The target was the TnsA N-terminal domain-containing protein of the Tn7 transposase, from Pseudomonas: MTVRKVVTRRSNHYRGYFPSLKNKKPVPWESQLEGALFRLLELSPAVIGYVPQPSEERVPSLQGYFKYYPDVQVFLADGREWWFEVKPHDRLKIASVRQRLDAAERYFNATARNFSVITEKLIEAEPLAAGADSGLRRPVVNHFFSL

The starting design was a 77-residue minibinder: QTLEELFDEFIDFPDPEDDDMKDVMADEADIFKETVRRYLKKEGDDEEAREEIKEYFKEYLKHQKENIKEEKEEEEQ

Structure prediction before any mutation:
């Protein structure tokens, strides 16, 4: 299996389930980009588990607050946890989207939680190393989880 | 039973008349096989581990079939 096969999907389904052995249960995804991320998380040695839509957050805004649902919480083998929003890069060009995600980032930081927005630029990037065992961690894992 | 026979038994041969499930499994089968290989290498390859994987996969198939049905109904309005 090549790294491109892991990331690329053939079907046009806009949601579905991923057969996660790390979680020992079907894991729902709500976009093709989420599905691609979950496949990378499943095969990464740095990841011991992940939970889609782990929580409902009350994020402060200028007009009070808004409800925010991070896309996934990732549990790392070194004990760290990371929360992600999964968003196509072009959606980050929309001012209202960026403003809400900036607010979410500040909120997570204020509660001492790691949070990042990730796009296809990292999820679909080619790995630096070839092979089934190592190829899936490079862009996403190297960027966020290598310390 | 060899690991490849296990895969043939429940991963590679979905319902032959369900084209949508075949398309989904074309995306998922190789990845799932790799995760099974890694799981068994780490946890040990015995009858108990293989039965756990089979039961999990049956649950996945149930959820995914329901999701495909719901998605089609939404497309039809």

The site combined a helical patch (R39, E42, L43) with a run of loop and strand from H13 to P26. The binder's helix 2 lay against the patch and target F18, P19 and L21, while helix 3 followed the loop and strand. Every structure and outcome described here was computed, and none was measured.

Each variant was compared with the baseline, the best design up to that point.

## Variant 1

The edit was E to L at position 52, in helix 3, where glutamate formed a salt bridge with target K24. The predicted result was a large setback. No reliable binding arrangement emerged, perhaps because leucine suited this charged surrounding poorly.

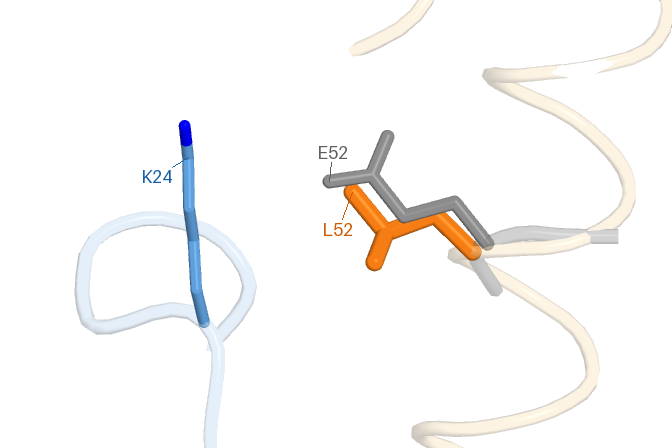
E to L at position 52 near target K24, with the old side chain gray, the new one orange and target residues blue. In every panel, a dashed line is a polar contact in that particular model; a bond that most other predictions lack is treated as absent in the text.

## Variant 2

N to F at position 67 replaced a helix 3 asparagine that hydrogen-bonded to target R15 and its backbone and touched Y17. The model expected binding to fall. Phenylalanine rested against R15 and G16 but could not supply those hydrogen bonds, a likely cause. Binder E70 also lost its salt bridge to R15, although E71 gained one.

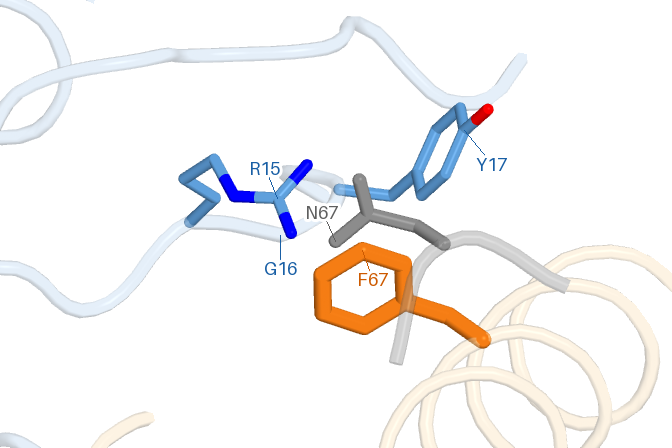
N to F at position 67, with target R15, G16 and Y17.

## Variant 3

E to D at position 52 shortened the acid paired with target K24. According to the prediction, this variant bound worse than the baseline. Aspartate kept the charge but made no lasting target contact, suggesting that reach mattered.

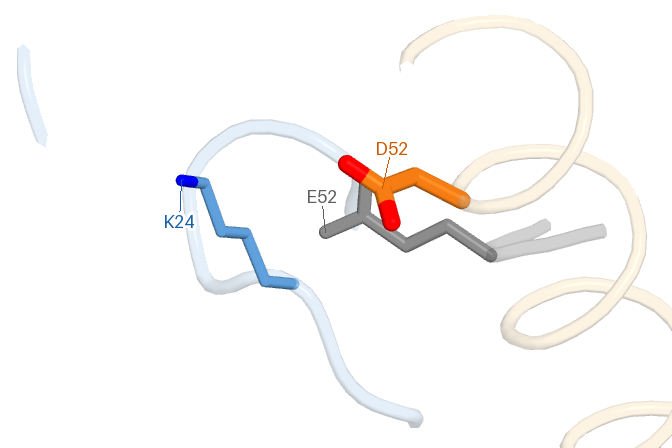
E to D at position 52, with target K24.

## Variant 4

E to D at position 34 altered a helix 2 residue lying against target L43. The edit sharply weakened predicted binding, and the complex could not be modelled with confidence. Aspartate offers less hydrocarbon to a leucine and favors helices less; either might have contributed.

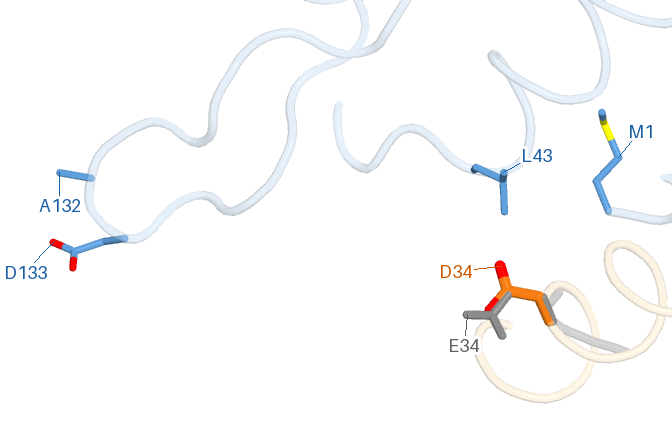
E to D at position 34, with target L43, A132 and D133.

## Variant 5

A to G at position 26, a helix 2 site without persistent target contact, accompanied N to S at position 67, the hydrogen-bonding partner of target R15. Together they were a predicted setback. The binder's placement became uncertain. Glycine may have loosened the helix, or serine fallen short of R15.

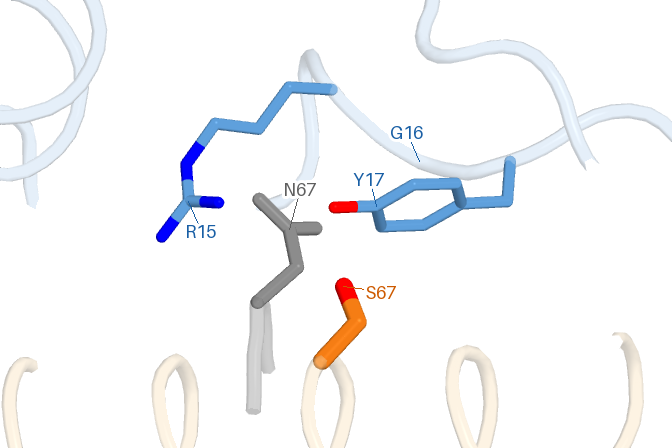
N to S at position 67, with target R15, G16 and Y17.

## Variant 6

T to W at position 35 came with E to W at position 52. The threonine had touched target E42 and L43, and the glutamate K24. The model expected binding to fall steeply. It found no dependable arrangement; crowding by either large ring was a possible cause.

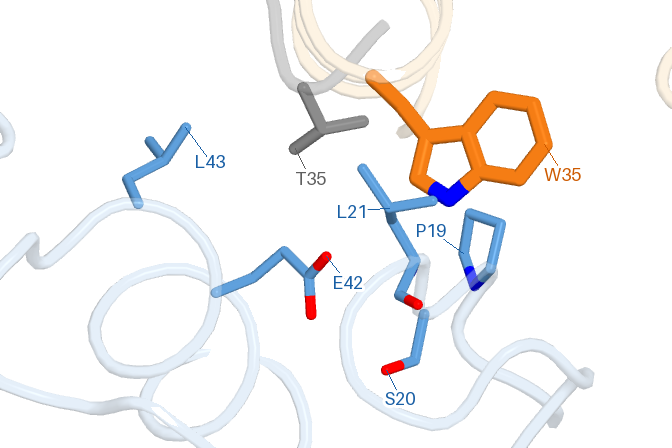
T to W at position 35, with target P19, L21, E42 and L43.

## Variant 7

H to M at position 63 changed a helix 3 residue nestled against target Y17 and P26. This variant was predicted to bind better and became the baseline. Methionine kept both contacts, and binder Y60 now reached P26 in place of E59. A flexible, nonpolar chain probably fitted these rings better. The salt bridge from binder E52 to K24 disappeared, so it was evidently not essential.

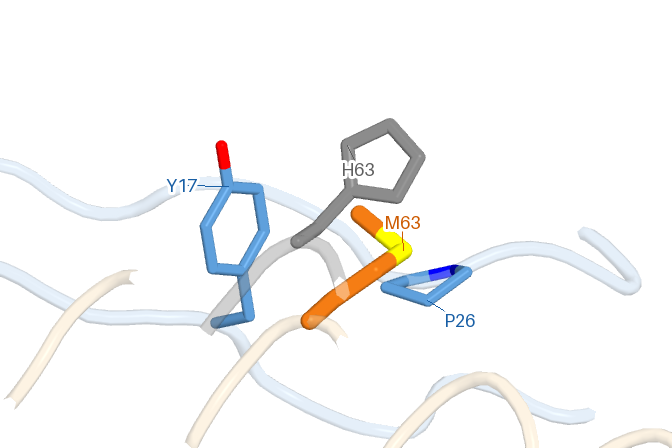
H to M at position 63, with target Y17 and P26.

## Variant 8

D to Q at position 20 concerned a helix 2 residue with no consistent target partner. The edit left predicted binding about the same and was not kept. Glutamine found no partner either, and binder Y60 lost touch with target F18 at no evident cost.

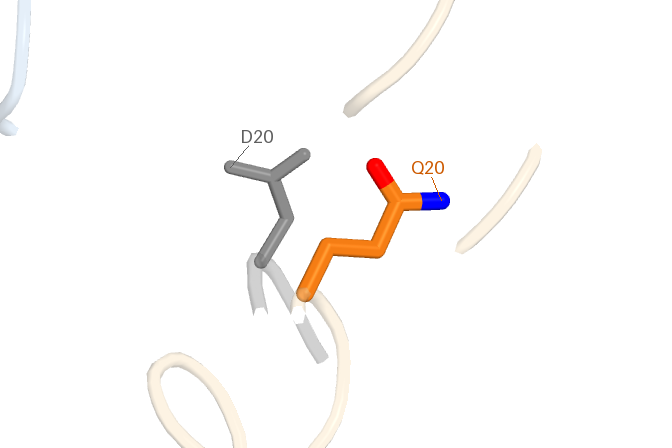
D to Q at position 20, with no target residue close enough to be drawn.

## Variant 9

M to V at position 63, beside target Y17 and P26, was paired with E to N at position 71, which touched and hydrogen-bonded to H13 and Y14. The prediction was a major setback. Valine retained its neighbors, but asparagine held only the R15 backbone, and binder N67 lost its bond to the R15 side chain. A weakened loop network, valine's poor fit to helices, or both could have been responsible.

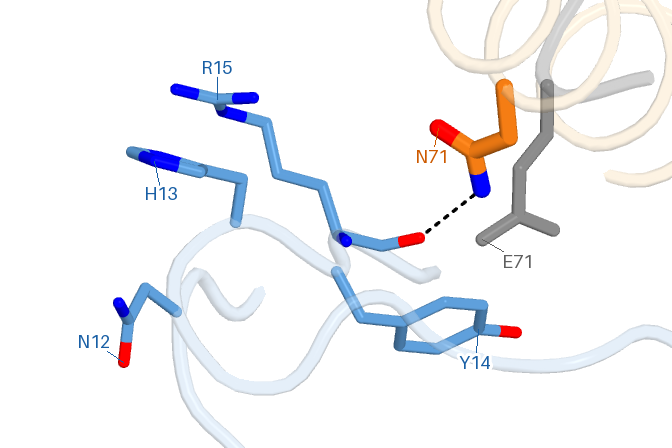
E to N at position 71, with target H13, Y14 and R15.

## Variant 10

E to D at position 28 shortened a helix 2 residue that touched target F18 and formed a salt bridge with R39. The model expected binding to rise, and the edit was carried forward. Aspartate preserved both interactions and added P19. Binder V24 met target W29, T35 met L21 and F57 met P19, while E34 eased off L43. The shorter acid may have let the binder settle closer.

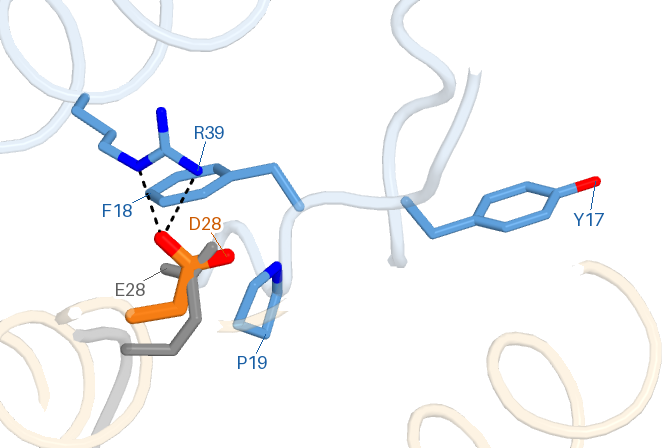
E to D at position 28, with target F18, P19 and R39.

## Variant 11

Y to W at position 60 enlarged a helix 3 ring that contacted target Y17, F18, P19 and P26 and hydrogen-bonded to the Y17 backbone. According to the prediction, the variant bound worse than the baseline. Tryptophan kept the hydrogen bond but lost F18, and binder V24 and F57 lost their target contacts. The extra bulk probably disturbed a close fit.

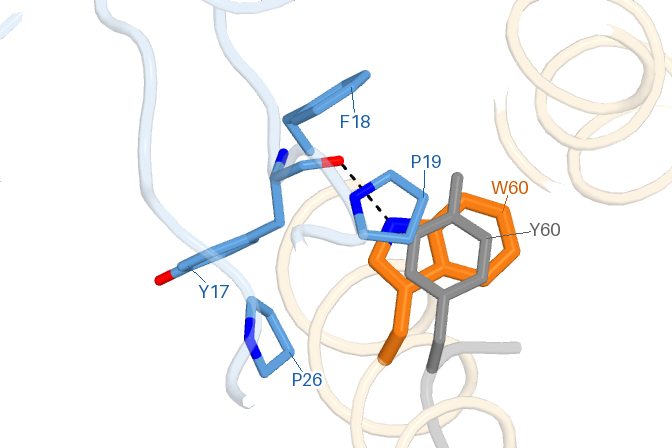
Y to W at position 60, with target Y17, F18, P19 and P26.

## Variant 12

E to D at position 75 involved a residue near the end of helix 3 that had no stable target contact. The edit had essentially no effect on predicted binding and was dropped. Aspartate only grazed target Y14, consistent with a peripheral position.

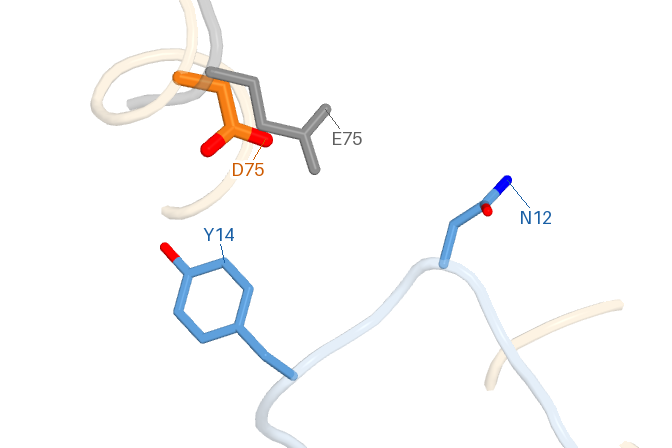
E to D at position 75, with target N12 and Y14.

## Variant 13

Y to F at position 56 removed a hydroxyl from helix 3. The tyrosine lay along target P19 to L21 and K24 to P26, hydrogen-bonding to the S20 and K25 backbone. The change was predicted to be neutral, so tyrosine stayed. Phenylalanine covered the same surface without those bonds, suggesting that the ring did most of the work.

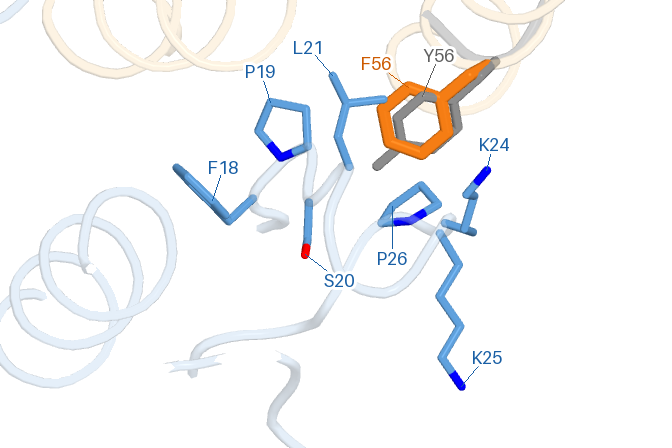
Y to F at position 56, with target P19, S20, L21, K24, K25 and P26.

## Variant 14

D to N at position 27, in helix 2, neutralized a salt-bridge partner of target R39, while M to R at position 63 put a charge beside Y17 and P26. The model expected binding to decline. Asparagine merely brushed R39, arginine kept methionine's neighbors, and binder Y60 lost its bond to the Y17 backbone. Charge against the rings may have been costly, but neither edit was tested alone.

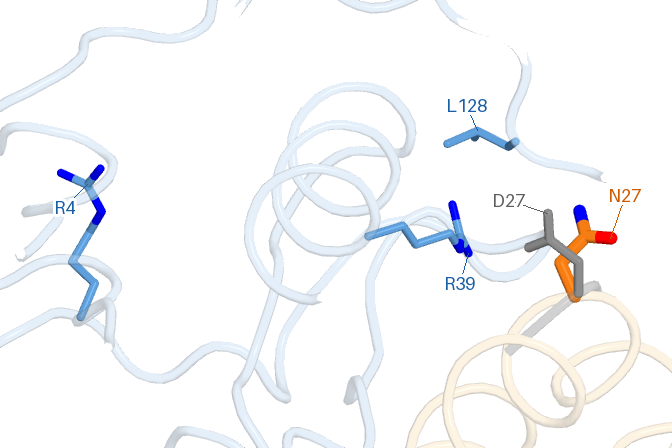
D to N at position 27, with target R4, R39 and L128.

## Variant 15

V to I at position 36, in light contact with target L21, was combined with N to D at position 67, hydrogen-bonded to R15. This variant was predicted to bind far worse than the baseline. Isoleucine remained marginal, while aspartate traded the hydrogen bonds for a salt bridge to R15. Loss of the amide was a plausible cause, since aspartate cannot donate to a backbone carbonyl, though isoleucine's share was unknown.

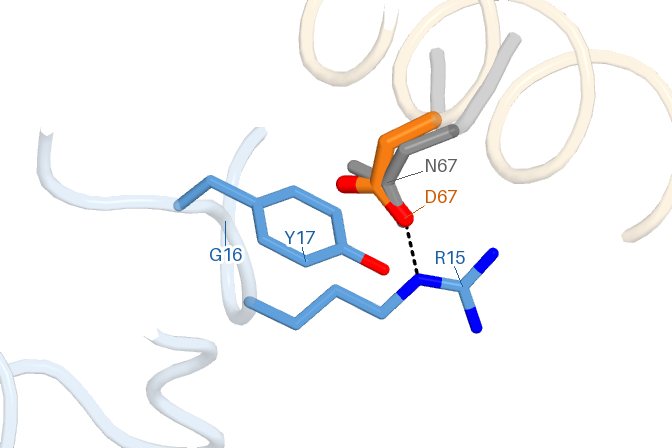
N to D at position 67, with target R15, G16 and Y17.

## Variant 16

D to A at position 27 came with E to I at position 34. The aspartate had paired with target R39, and the glutamate had only skimmed L43 and A132. Together the edits improved predicted binding and formed the new baseline. Alanine sat against R39 and isoleucine against L43, while binder M21 reached H13 and W29, and I31 reached E42. Better nonpolar contact may have outweighed the lost salt bridge, but neither edit could be credited alone.

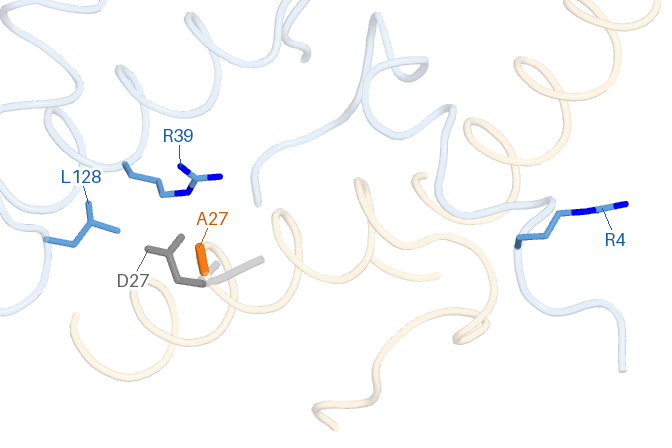
D to A at position 27, with target R4, R39 and L128.

## Variant 17

D to P at position 28 replaced the acid that touched target F18 and P19 and paired with R39. The modelled outcome was a severe setback. The binder shifted, proline scarcely reached R39, and binder M21 and A27 lost their contacts. Proline removed the charge and probably distorted helix 2.

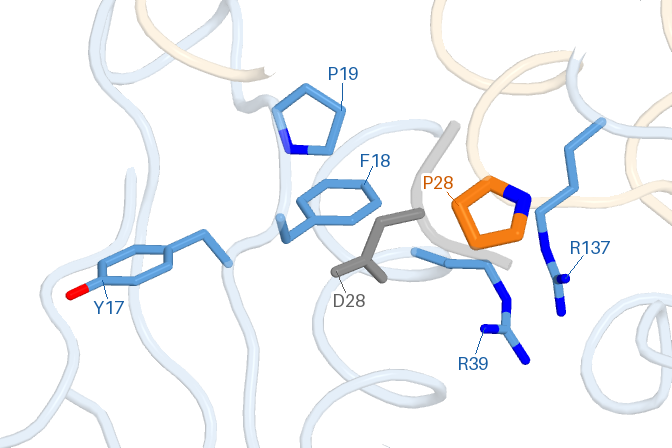
D to P at position 28, with target F18, P19 and R39.

## What the target favored

The best design was variant 16, carrying A27, D28, I34 and M63: QTLEELFDEFIDFPDPEDDDMKDVMAADADIFKITVRRYLKKEGDDEEAREEIKEYFKEYLKMQKENIKEEKEEEEQ

It was predicted to bind far better than the start, with a confidently modelled interface.

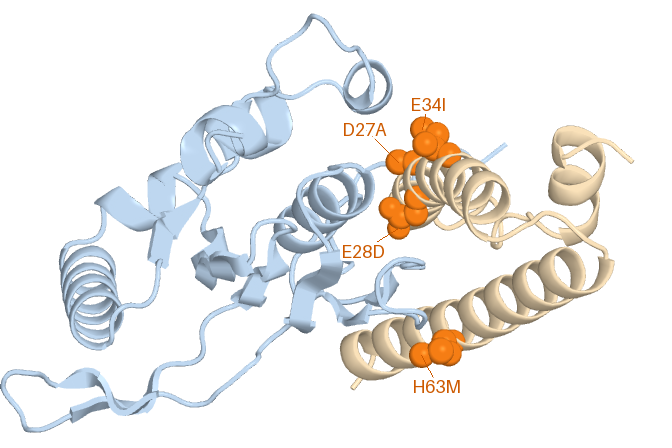
The final complex, with the target pale blue, the binder pale orange and side chains that differ from the start as orange spheres.

The predictions favored a largely nonpolar center. On binder helix 3, that meant an aromatic ring at 56 (tyrosine or phenylalanine), tyrosine over tryptophan at 60, and methionine at 63 against target Y17 and P26. On helix 2, I31, F32, T35 and V36 covered target P19, L21 and the helical patch, though none was varied alone. Alanine at 27 and isoleucine at 34 were favored as a pair.

Polar contacts flanked this center. The predictions preferred a short acid at binder position 28 for target R39, and asparagine at 67 for R15, with glutamates at 70, 71 and 74 engaging the H13 to R15 loop. Positions 20 and 75 tolerated the mild edits tried.

The predictions argued against proline at 28, aspartate at 34, phenylalanine at 67, and leucine or aspartate in place of E52, even though its salt bridge did not persist. Tryptophan at 35 or 52, valine or arginine at 63, serine or aspartate at 67 and asparagine at 71 were also suspect, but only on the evidence of paired edits.